# Designing a minibinder against UPF0125 protein EV698_0677

A phenylalanine in a surface loop is the most distinctive residue of this site on EV698_0677, a bacterial UPF0125 protein. Nearby strands present a mixture of small, hydrophobic and charged side chains to a helical minibinder of 82 residues. All structures and binding outcomes here are computed predictions, and none has been measured.

Target sequence: MVNKPMITVEVAYALPSDQRLISLDLPSGATAREAIQQSGLLAEFPGLDPAESGIGIFSQPVDLDTALNDGDRVEIYRPLQIDPKAQRRARARTQRESRQG

Starting binder: PFEGFKWAKEKYKKTKNKDIKETLSYFKEAIDLAVEEEDVEKAEKVKFKAVDKFKFSPNKDTRILLVMLKQEVLNYVKQNFQ

Co-folded model of the target and the binder:
């Protein structure tokens, strides 16, 4: 039986200075994790950790094991270290910096 | 803080693609709702309206813009309402 459908999905990682949108063909039932792995983005951005930063599909947060539908776009959120307030809270939480503004 | 708006304006000037312009308009509306009216729930609805309308836009830059602006709007709201 050769009617197992393929789906076409995108994986996006968009920094202000650097934007990637990768189109992939995957078997029906592929997960967001598999799409991210096949995109090559983890190799291109070695510090990228989708489990830590989070991912979404069309602006809805989802788990890495979420099954994809044809036409889905998996969005890898960028690290929060660029937000001054978020970075300050992260530092307070880890106790690396005791100063608070 | 809105590097995505600058990026999108430059793409619109080069291509004149209406999806880019309309997506920007929705995201400006969402920011105004979140910041000026302090109605985060309605701002989220406007954001998802833009996503739903343009998620399959044939214009690649529009699809990138949807991803980029979501994160920038979220960060802006957190900076100004924490």
């Amino acid at each position: 039986m050769v009617n197992k459908p393929m789906i076409t999905v995108e994986v996006a990682y968009a920094l202000p200075s650097d934007q990637r949108l990768i189109s992939l063909d995957l078997p029906s039932g592929a997960t967001a994790r598999e799409a991210i792995q096949q995109s090559g983005l983890l190799a291109e951005f070695p510090g990228l950790d989708p489990a830590e930063s989070g991912i979404g599909i069309f602006s809805q947060p989802v788990d890495l094991d979420t099954a994809l539908n044809d036409g889905d776009r998996v969005e890898i959120y960028r690290p929060l270290q660029i937000d001054p307030k978020a970075q300050r809270r992260a530092r307070a939480r880890t106790q690396r910096e005791s100063r608070q503004g | 803080p809105f590097e995505g708006f600058k990026w999108a304006k430059e793409k619109y000037k080069k291509t004149k693609n209406k999806d880019i312009k309309e997506t920007l308009s929705y995201f400006k509306e969402a920011i105004d709702l979140a910041v000026e009216e302090e109605d985060v729930e309605k701002a989220e609805k406007v954001k998802f309206k833009a996503v739903d309308k343009f998620k399959f836009s044939p214009n690649k830059d529009t699809r990138i813009l949807l991803v980029m602006l979501k994160q920038e709007v979220l960060n802006y709201v957190k900076q100004n309402f924490q």

Each trial changes the binder, building on the best design so far and being compared with it.

## Trial 1

What does K55R do in the loop before the binder's helix 4? It is predicted to diminish binding. Like lysine, arginine lies against the target's Phe58 and makes a backbone hydrogen bond to its Arg73, while binder Gln71 gains contact with target Tyr77. These contacts do not explain the loss, and Lys55 stays.

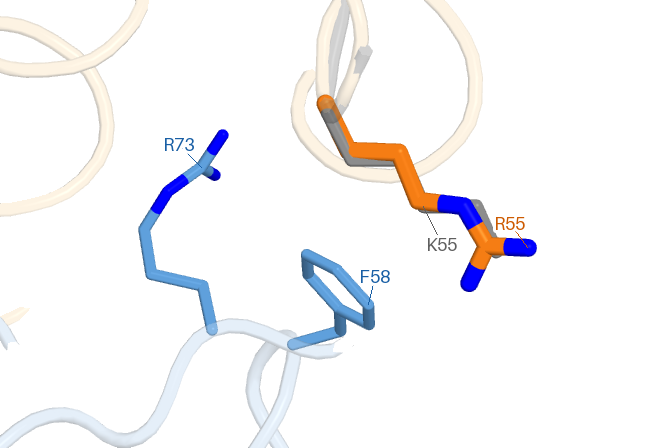
K55R beside target Phe58 and Arg73, with the old side chain gray, the new one orange and target residues blue. Throughout, dashed lines are the polar contacts of just the one model drawn; the description keeps to bonds found in a majority of the models.

## Trial 2

How does E3M+F56Y+K60Y+V67A fare? It ranks far worse and is dropped. The original residues touch the target's Pro16 (from binder Glu3), Phe58 and Gly71 (from Phe56), Leu21 (from Lys60), and Ala12 and Glu75 (from Val67). The variant cannot be placed reliably, so no single change can be blamed.

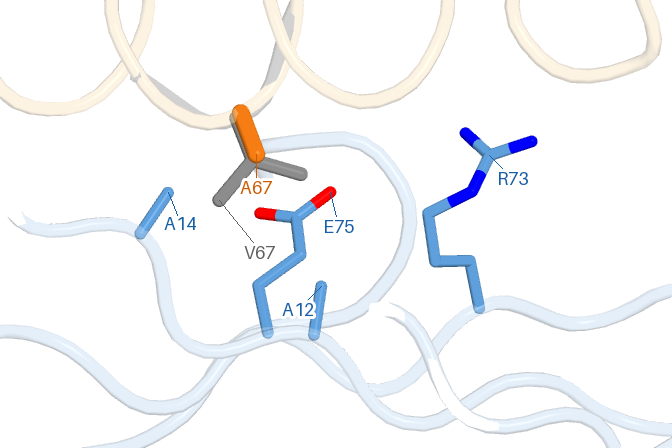
V67A laid onto the earlier design's pose, near target Ala12, Ala14, Arg73 and Glu75.

## Trial 3

What follows from E3Y+K55E+F56L+M68F? The variant scores below the starting design and is set aside. It reverses a charge and removes an aromatic ring beside the target's Phe58, and puts rings where the binder met target Pro16 and Gln19. Any of these could matter, but its binding position is too uncertain to tell.

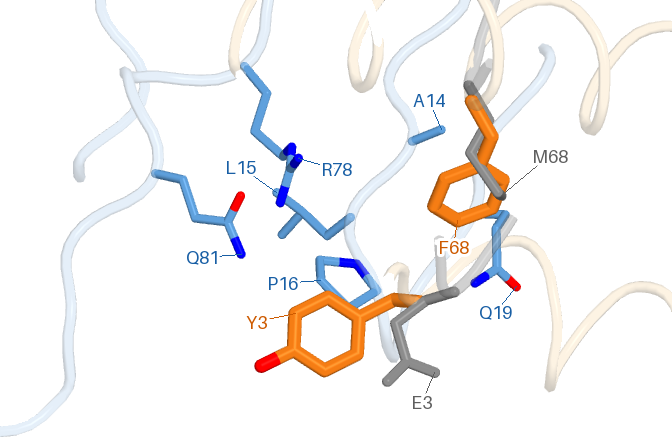
M68F and E3Y near target Ala14, Leu15, Pro16, Gln19 and Arg78.

## Trial 4

What happens with F56H, in the binder's loop? The ranking is about the same. Histidine touches the target's Phe58 and Gly71 as phenylalanine does, although the binder shifts and its Gln71 reaches target Tyr77. A more polar flat ring seems tolerable here, but Phe56 is retained.

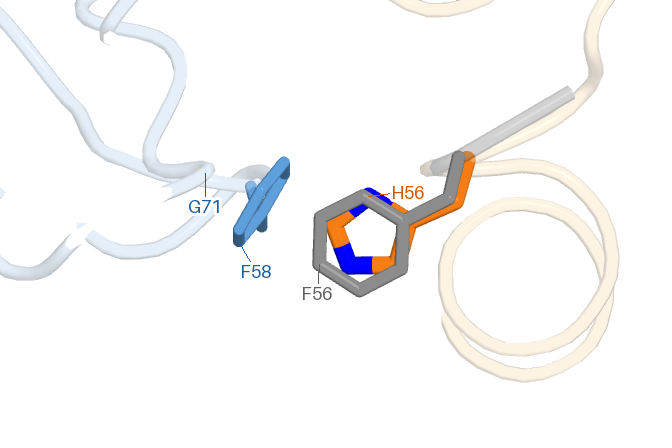
F56H beside target Phe58 and Gly71.

## Trial 5

Does Q82L, at the binder's C-terminus, matter? It scores about level, and Gln82 stays. Neither side chain touches the target consistently, so the added hydrophobic surface presumably has nothing to cover.

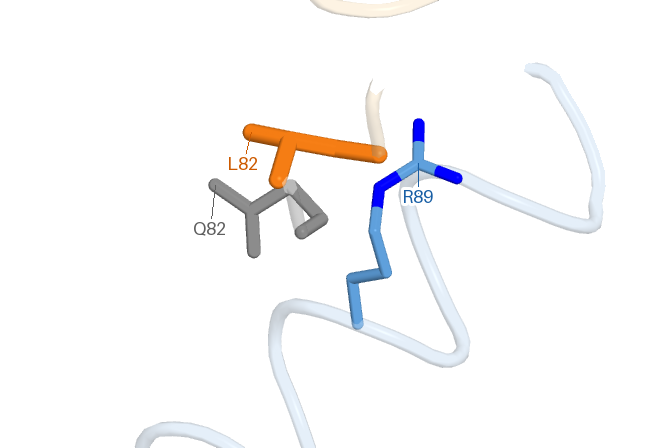
Q82L with target Arg89.

## Trial 6

What is the effect of V67I in helix 4? The variant is inferior by the score and is not kept. Isoleucine preserves valine's contacts with the target's Ala12 and Glu75 and also reaches its Ala14. The extra carbon may crowd a spot where the helix lies close to the strands.

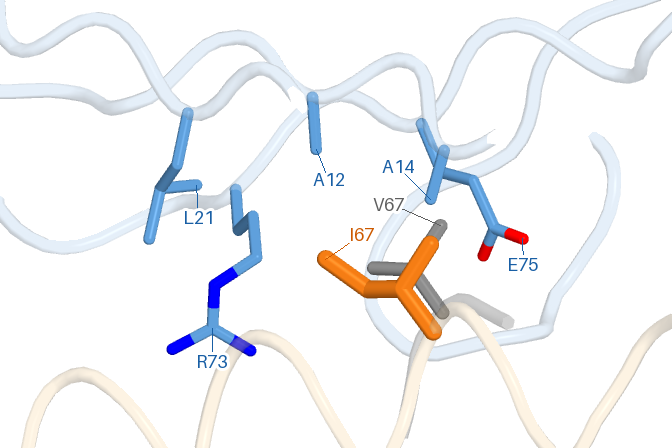
V67I among target Ala12, Ala14, Leu21, Arg73 and Glu75.

## Trial 7

How does F48Y, in helix 3, compare? Predicted binding is essentially unchanged, so Phe48 remains. The ring still rests on the target's Ser59 and Gln60, and the new hydroxyl allows a hydrogen bond to the Ser59 backbone. Binder Glu72 also pairs with target Arg78. Such polar bonds may only repay the cost of displacing water.

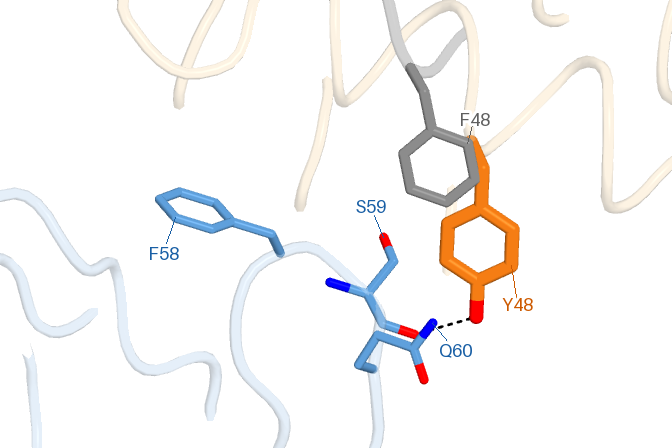
F48Y beside target Phe58, Ser59 and Gln60.

## Trial 8

What does I64L do in helix 4? It is predicted to boost binding, and this becomes the best design so far. Leucine meets the same target residues as isoleucine, Gln19 and Leu21. Nearby, binder Met68 gains the target's Leu15 and Pro16, while binder Val67 loses its Ala12 contact. Leucine branches farther from the backbone and suits helices better, which may let this stretch settle more comfortably.

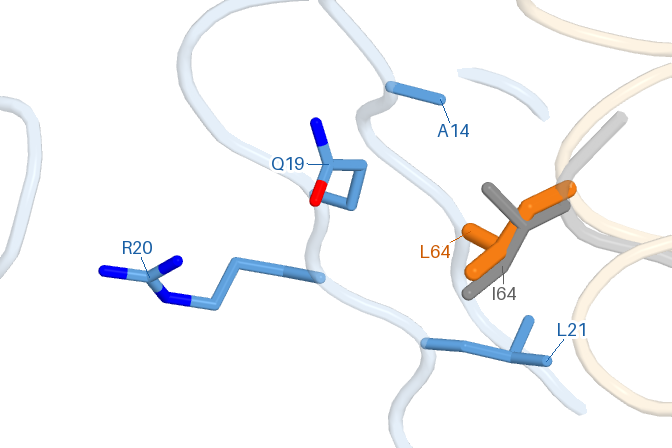
I64L beside target Ala14, Gln19, Arg20 and Leu21.

## Trial 9

Where does W7F+V51Y+K60R+L64H rank? It comes out far behind in the prediction and is discarded. Beforehand, binder Trp7 and Leu64 touch the target's Gln19, Val51 touches its Phe58, and Lys60 and Leu64 touch its Leu21. Polar histidine or bulky tyrosine could upset this packing, but without a dependable model of the complex the cause stays open.

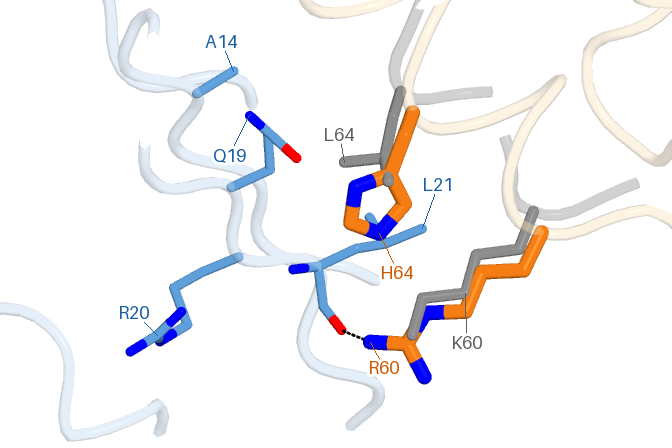
L64H and K60R near target Ala14, Gln19, Arg20 and Leu21.

## Trial 10

How does K55R behave with Leu64 in place? It ranks worse, and lysine is kept. The contact with the target's Phe58 and the backbone bond to its Arg73 persist, and binder Lys70 gains a hydrogen bond to target Tyr77. Again the contacts leave the decline unexplained.

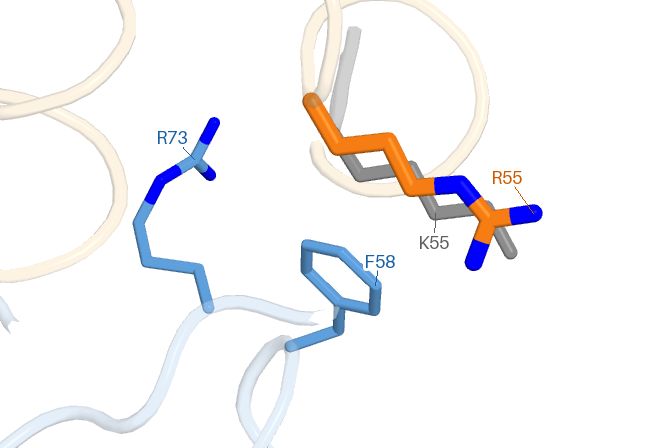
K55R beside target Phe58 and Arg73.

## Trial 11

What comes of K70Q in helix 4? The two designs score about alike, and Lys70 stays. Glutamine keeps lysine's contacts with the target's Ser59 and Tyr77 and hydrogen bonds to that serine, while binder Val67 regains target Ala12. The positive charge appears dispensable here.

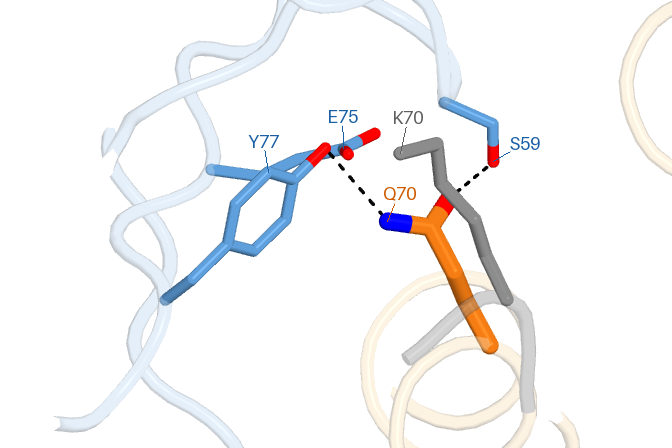
K70Q among target Ser59, Glu75 and Tyr77.

## Trial 12

How does K55A+R63Q+E72M+Q79E perform? It is far inferior by the score and is dropped. Alanine removes most of the side chain lying on the target's Phe58. Glutamine cannot reproduce binder Arg63's salt bridge to target Glu10, though it removes a like charge near target Arg73. Binder Glu72 and Gln79 had little or no contact. The first two changes are plausible causes, but neither is isolated and the variant's placement is uncertain.

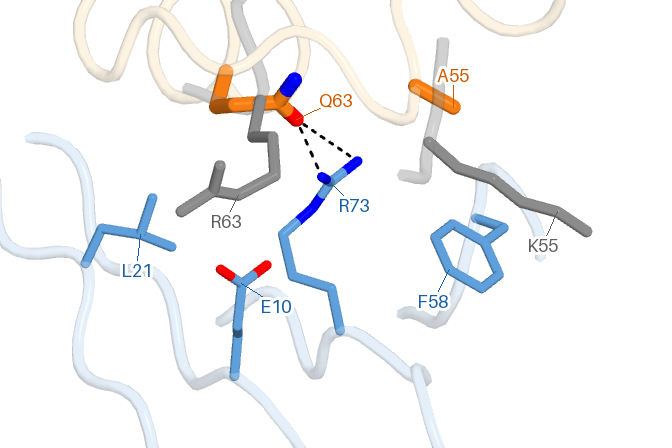
R63Q and K55A near target Glu10, Leu21, Phe58 and Arg73.

## Trial 13

What does E3R do in helix 1? It is predicted to diminish binding greatly, so Glu3 stays. Glutamate lies against the target's Pro16, whereas the arginine variant finds no convincing bound position. A positive charge may be unwelcome near the target's Arg78, though the contacts do not establish this.

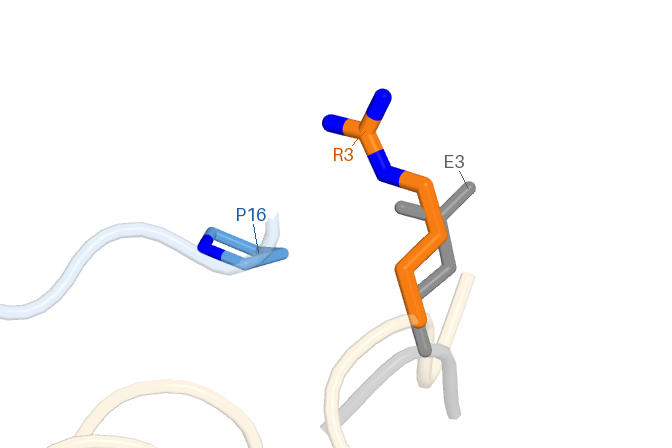
E3R beside target Pro16.

## Trial 14

What is the result of G4D+K14N+F48Y+Q71N? It comes out ahead in the prediction, and all four changes are carried forward.

In helix 1, binder Gly4 only grazed the target's Pro16, while aspartate rests on it and forms a salt bridge with target Arg78. In helix 4, binder Asn71 keeps glutamine's contact with target Tyr77 and adds a hydrogen bond to the Arg78 backbone. Binder Tyr48 hydrogen bonds to the target's Gln60 and Ser59 backbone, and loop position 14 remains without steady contact.

Elsewhere, binder Lys70 trades target Tyr77 for a salt bridge with Glu75, and binder Val67 regains target Ala12. The binder's Glu3 and Trp7 lose target Pro16 and Gln19, respectively. Since F48Y alone made little difference earlier, the bonds to Arg78 are an attractive explanation, but the credit belongs to the set.

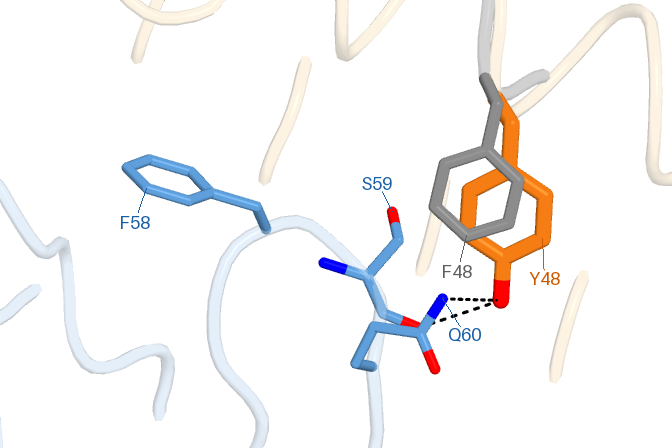
F48Y near target Phe58, Ser59 and Gln60, with the old binder laid onto the new pose.

## Trial 15

How does K55Q+V67A+L74Q+N75P compare? It scores far below the best design so far and is not adopted. The replaced residues touch the target's Phe58 (from binder Lys55), Ala12, Ala14 and Glu75 (from Val67), Tyr77 (from Leu74) and Leu80 (from Asn75). Hydrophobic surface is lost, and proline may disrupt helix 4. With no trustworthy bound structure, these effects cannot be separated.

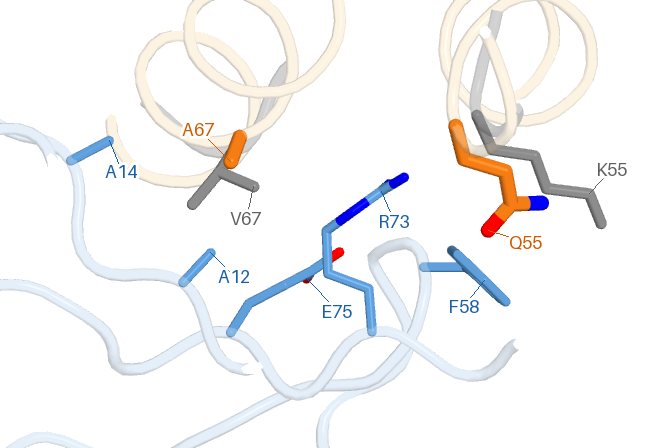
K55Q and V67A laid onto the earlier design's pose, near target Ala12, Ala14, Phe58, Arg73 and Glu75.

## Trial 16

What does K55R do on the current background? It comes out behind in the prediction, and Lys55 remains. Arginine keeps the contacts with the target's Phe58 and Arg73, but binder Tyr48 loses its bond to the target's Ser59 backbone. The repeated declines suggest that arginine's broader tip fits less well than lysine's, despite the shared charge.

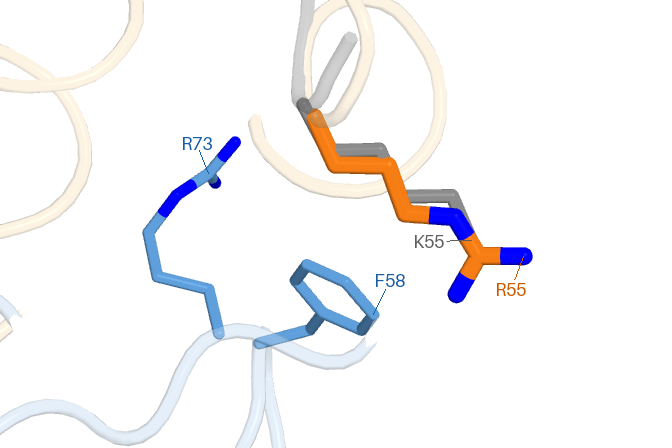
K55R beside target Phe58 and Arg73.

## Trial 17

How does V67I fare on this background? It ranks far worse, so valine is kept. Valine already touches the target's Ala12, Ala14 and Glu75, and the isoleucine variant has no reliable placement. Together with trial 6, this suggests little spare room over these strands.

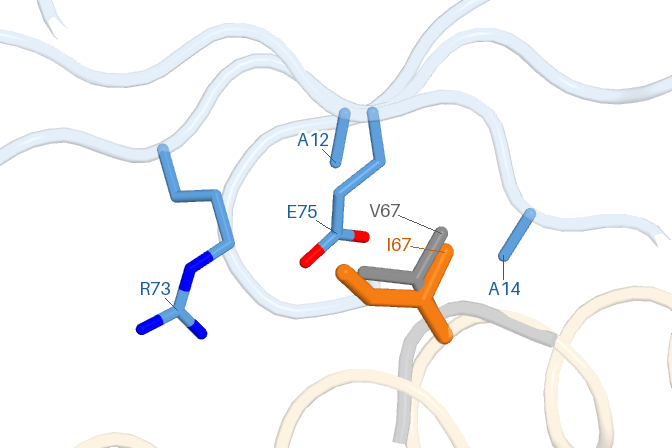
V67I near target Ala12, Ala14, Arg73 and Glu75.

## Trial 18

What happens with K70G in helix 4? The variant is far superior by the score and is kept. Lysine lay against the target's Ser59 and formed a salt bridge with its Glu75, while glycine merely brushes the serine. Binder Phe56 gains contact with target Gly71 and binder Leu74 with target Pro61, although binder Tyr48 loses its packing against target Gln60.

Glycine usually weakens a helix, but here removing a long side chain may let the surfaces fit together better. That would also explain why glutamine, which is nearly as long, made little difference in trial 11.

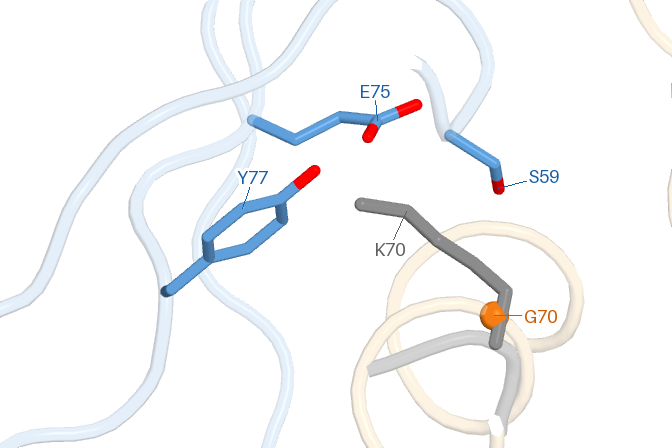
K70G beside target Ser59, Glu75 and Tyr77.

## The resulting design

The best design overall carries G4D+K14N+F48Y+I64L+K70G+Q71N. It ranks far better than the start, and its interface is predicted with confidence.

Final binder: PFEDFKWAKEKYKNTKNKDIKETLSYFKEAIDLAVEEEDVEKAEKVKYKAVDKFKFSPNKDTRLLLVMLGNEVLNYVKQNFQ

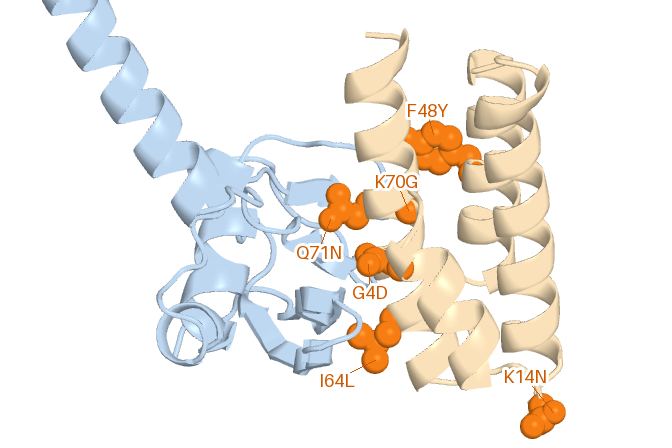
The whole final complex, with the target pale blue, the binder pale orange and side chains that differ from the start as orange spheres.

## What this target wants from a binder

The predictions favor a helix fitted closely to the target's strands. On the binder, that means leucine at 64 against target Gln19 and Leu21, compact valine at 67 over target Ala12, Ala14 and Glu75, and glycine at 70 opposite target Ser59. Binder Met68 covers the target's Ala14 to Pro16 and Gln19, and binder Leu74 meets its Pro61 and Tyr77, though neither position was tested alone.

Around the target's Phe58, the favored design places Val51, Lys55 and a ring at 56, where phenylalanine and histidine score alike. Either phenylalanine or tyrosine at binder position 48 suits the target's Ser59.

Polar partners complete the modelled interface: binder Arg63 pairs with target Glu10, while binder Asp4 and Asn71 engage the side chain and backbone of target Arg78. Their individual contributions are unresolved.

The predictions argue against arginine at binder positions 3 and 55 and isoleucine at 67, and prefer leucine to isoleucine at 64. Extra contacts alone are a poor guide, since the large predicted gain at position 70 comes with giving up a salt bridge, probably in exchange for a better fit.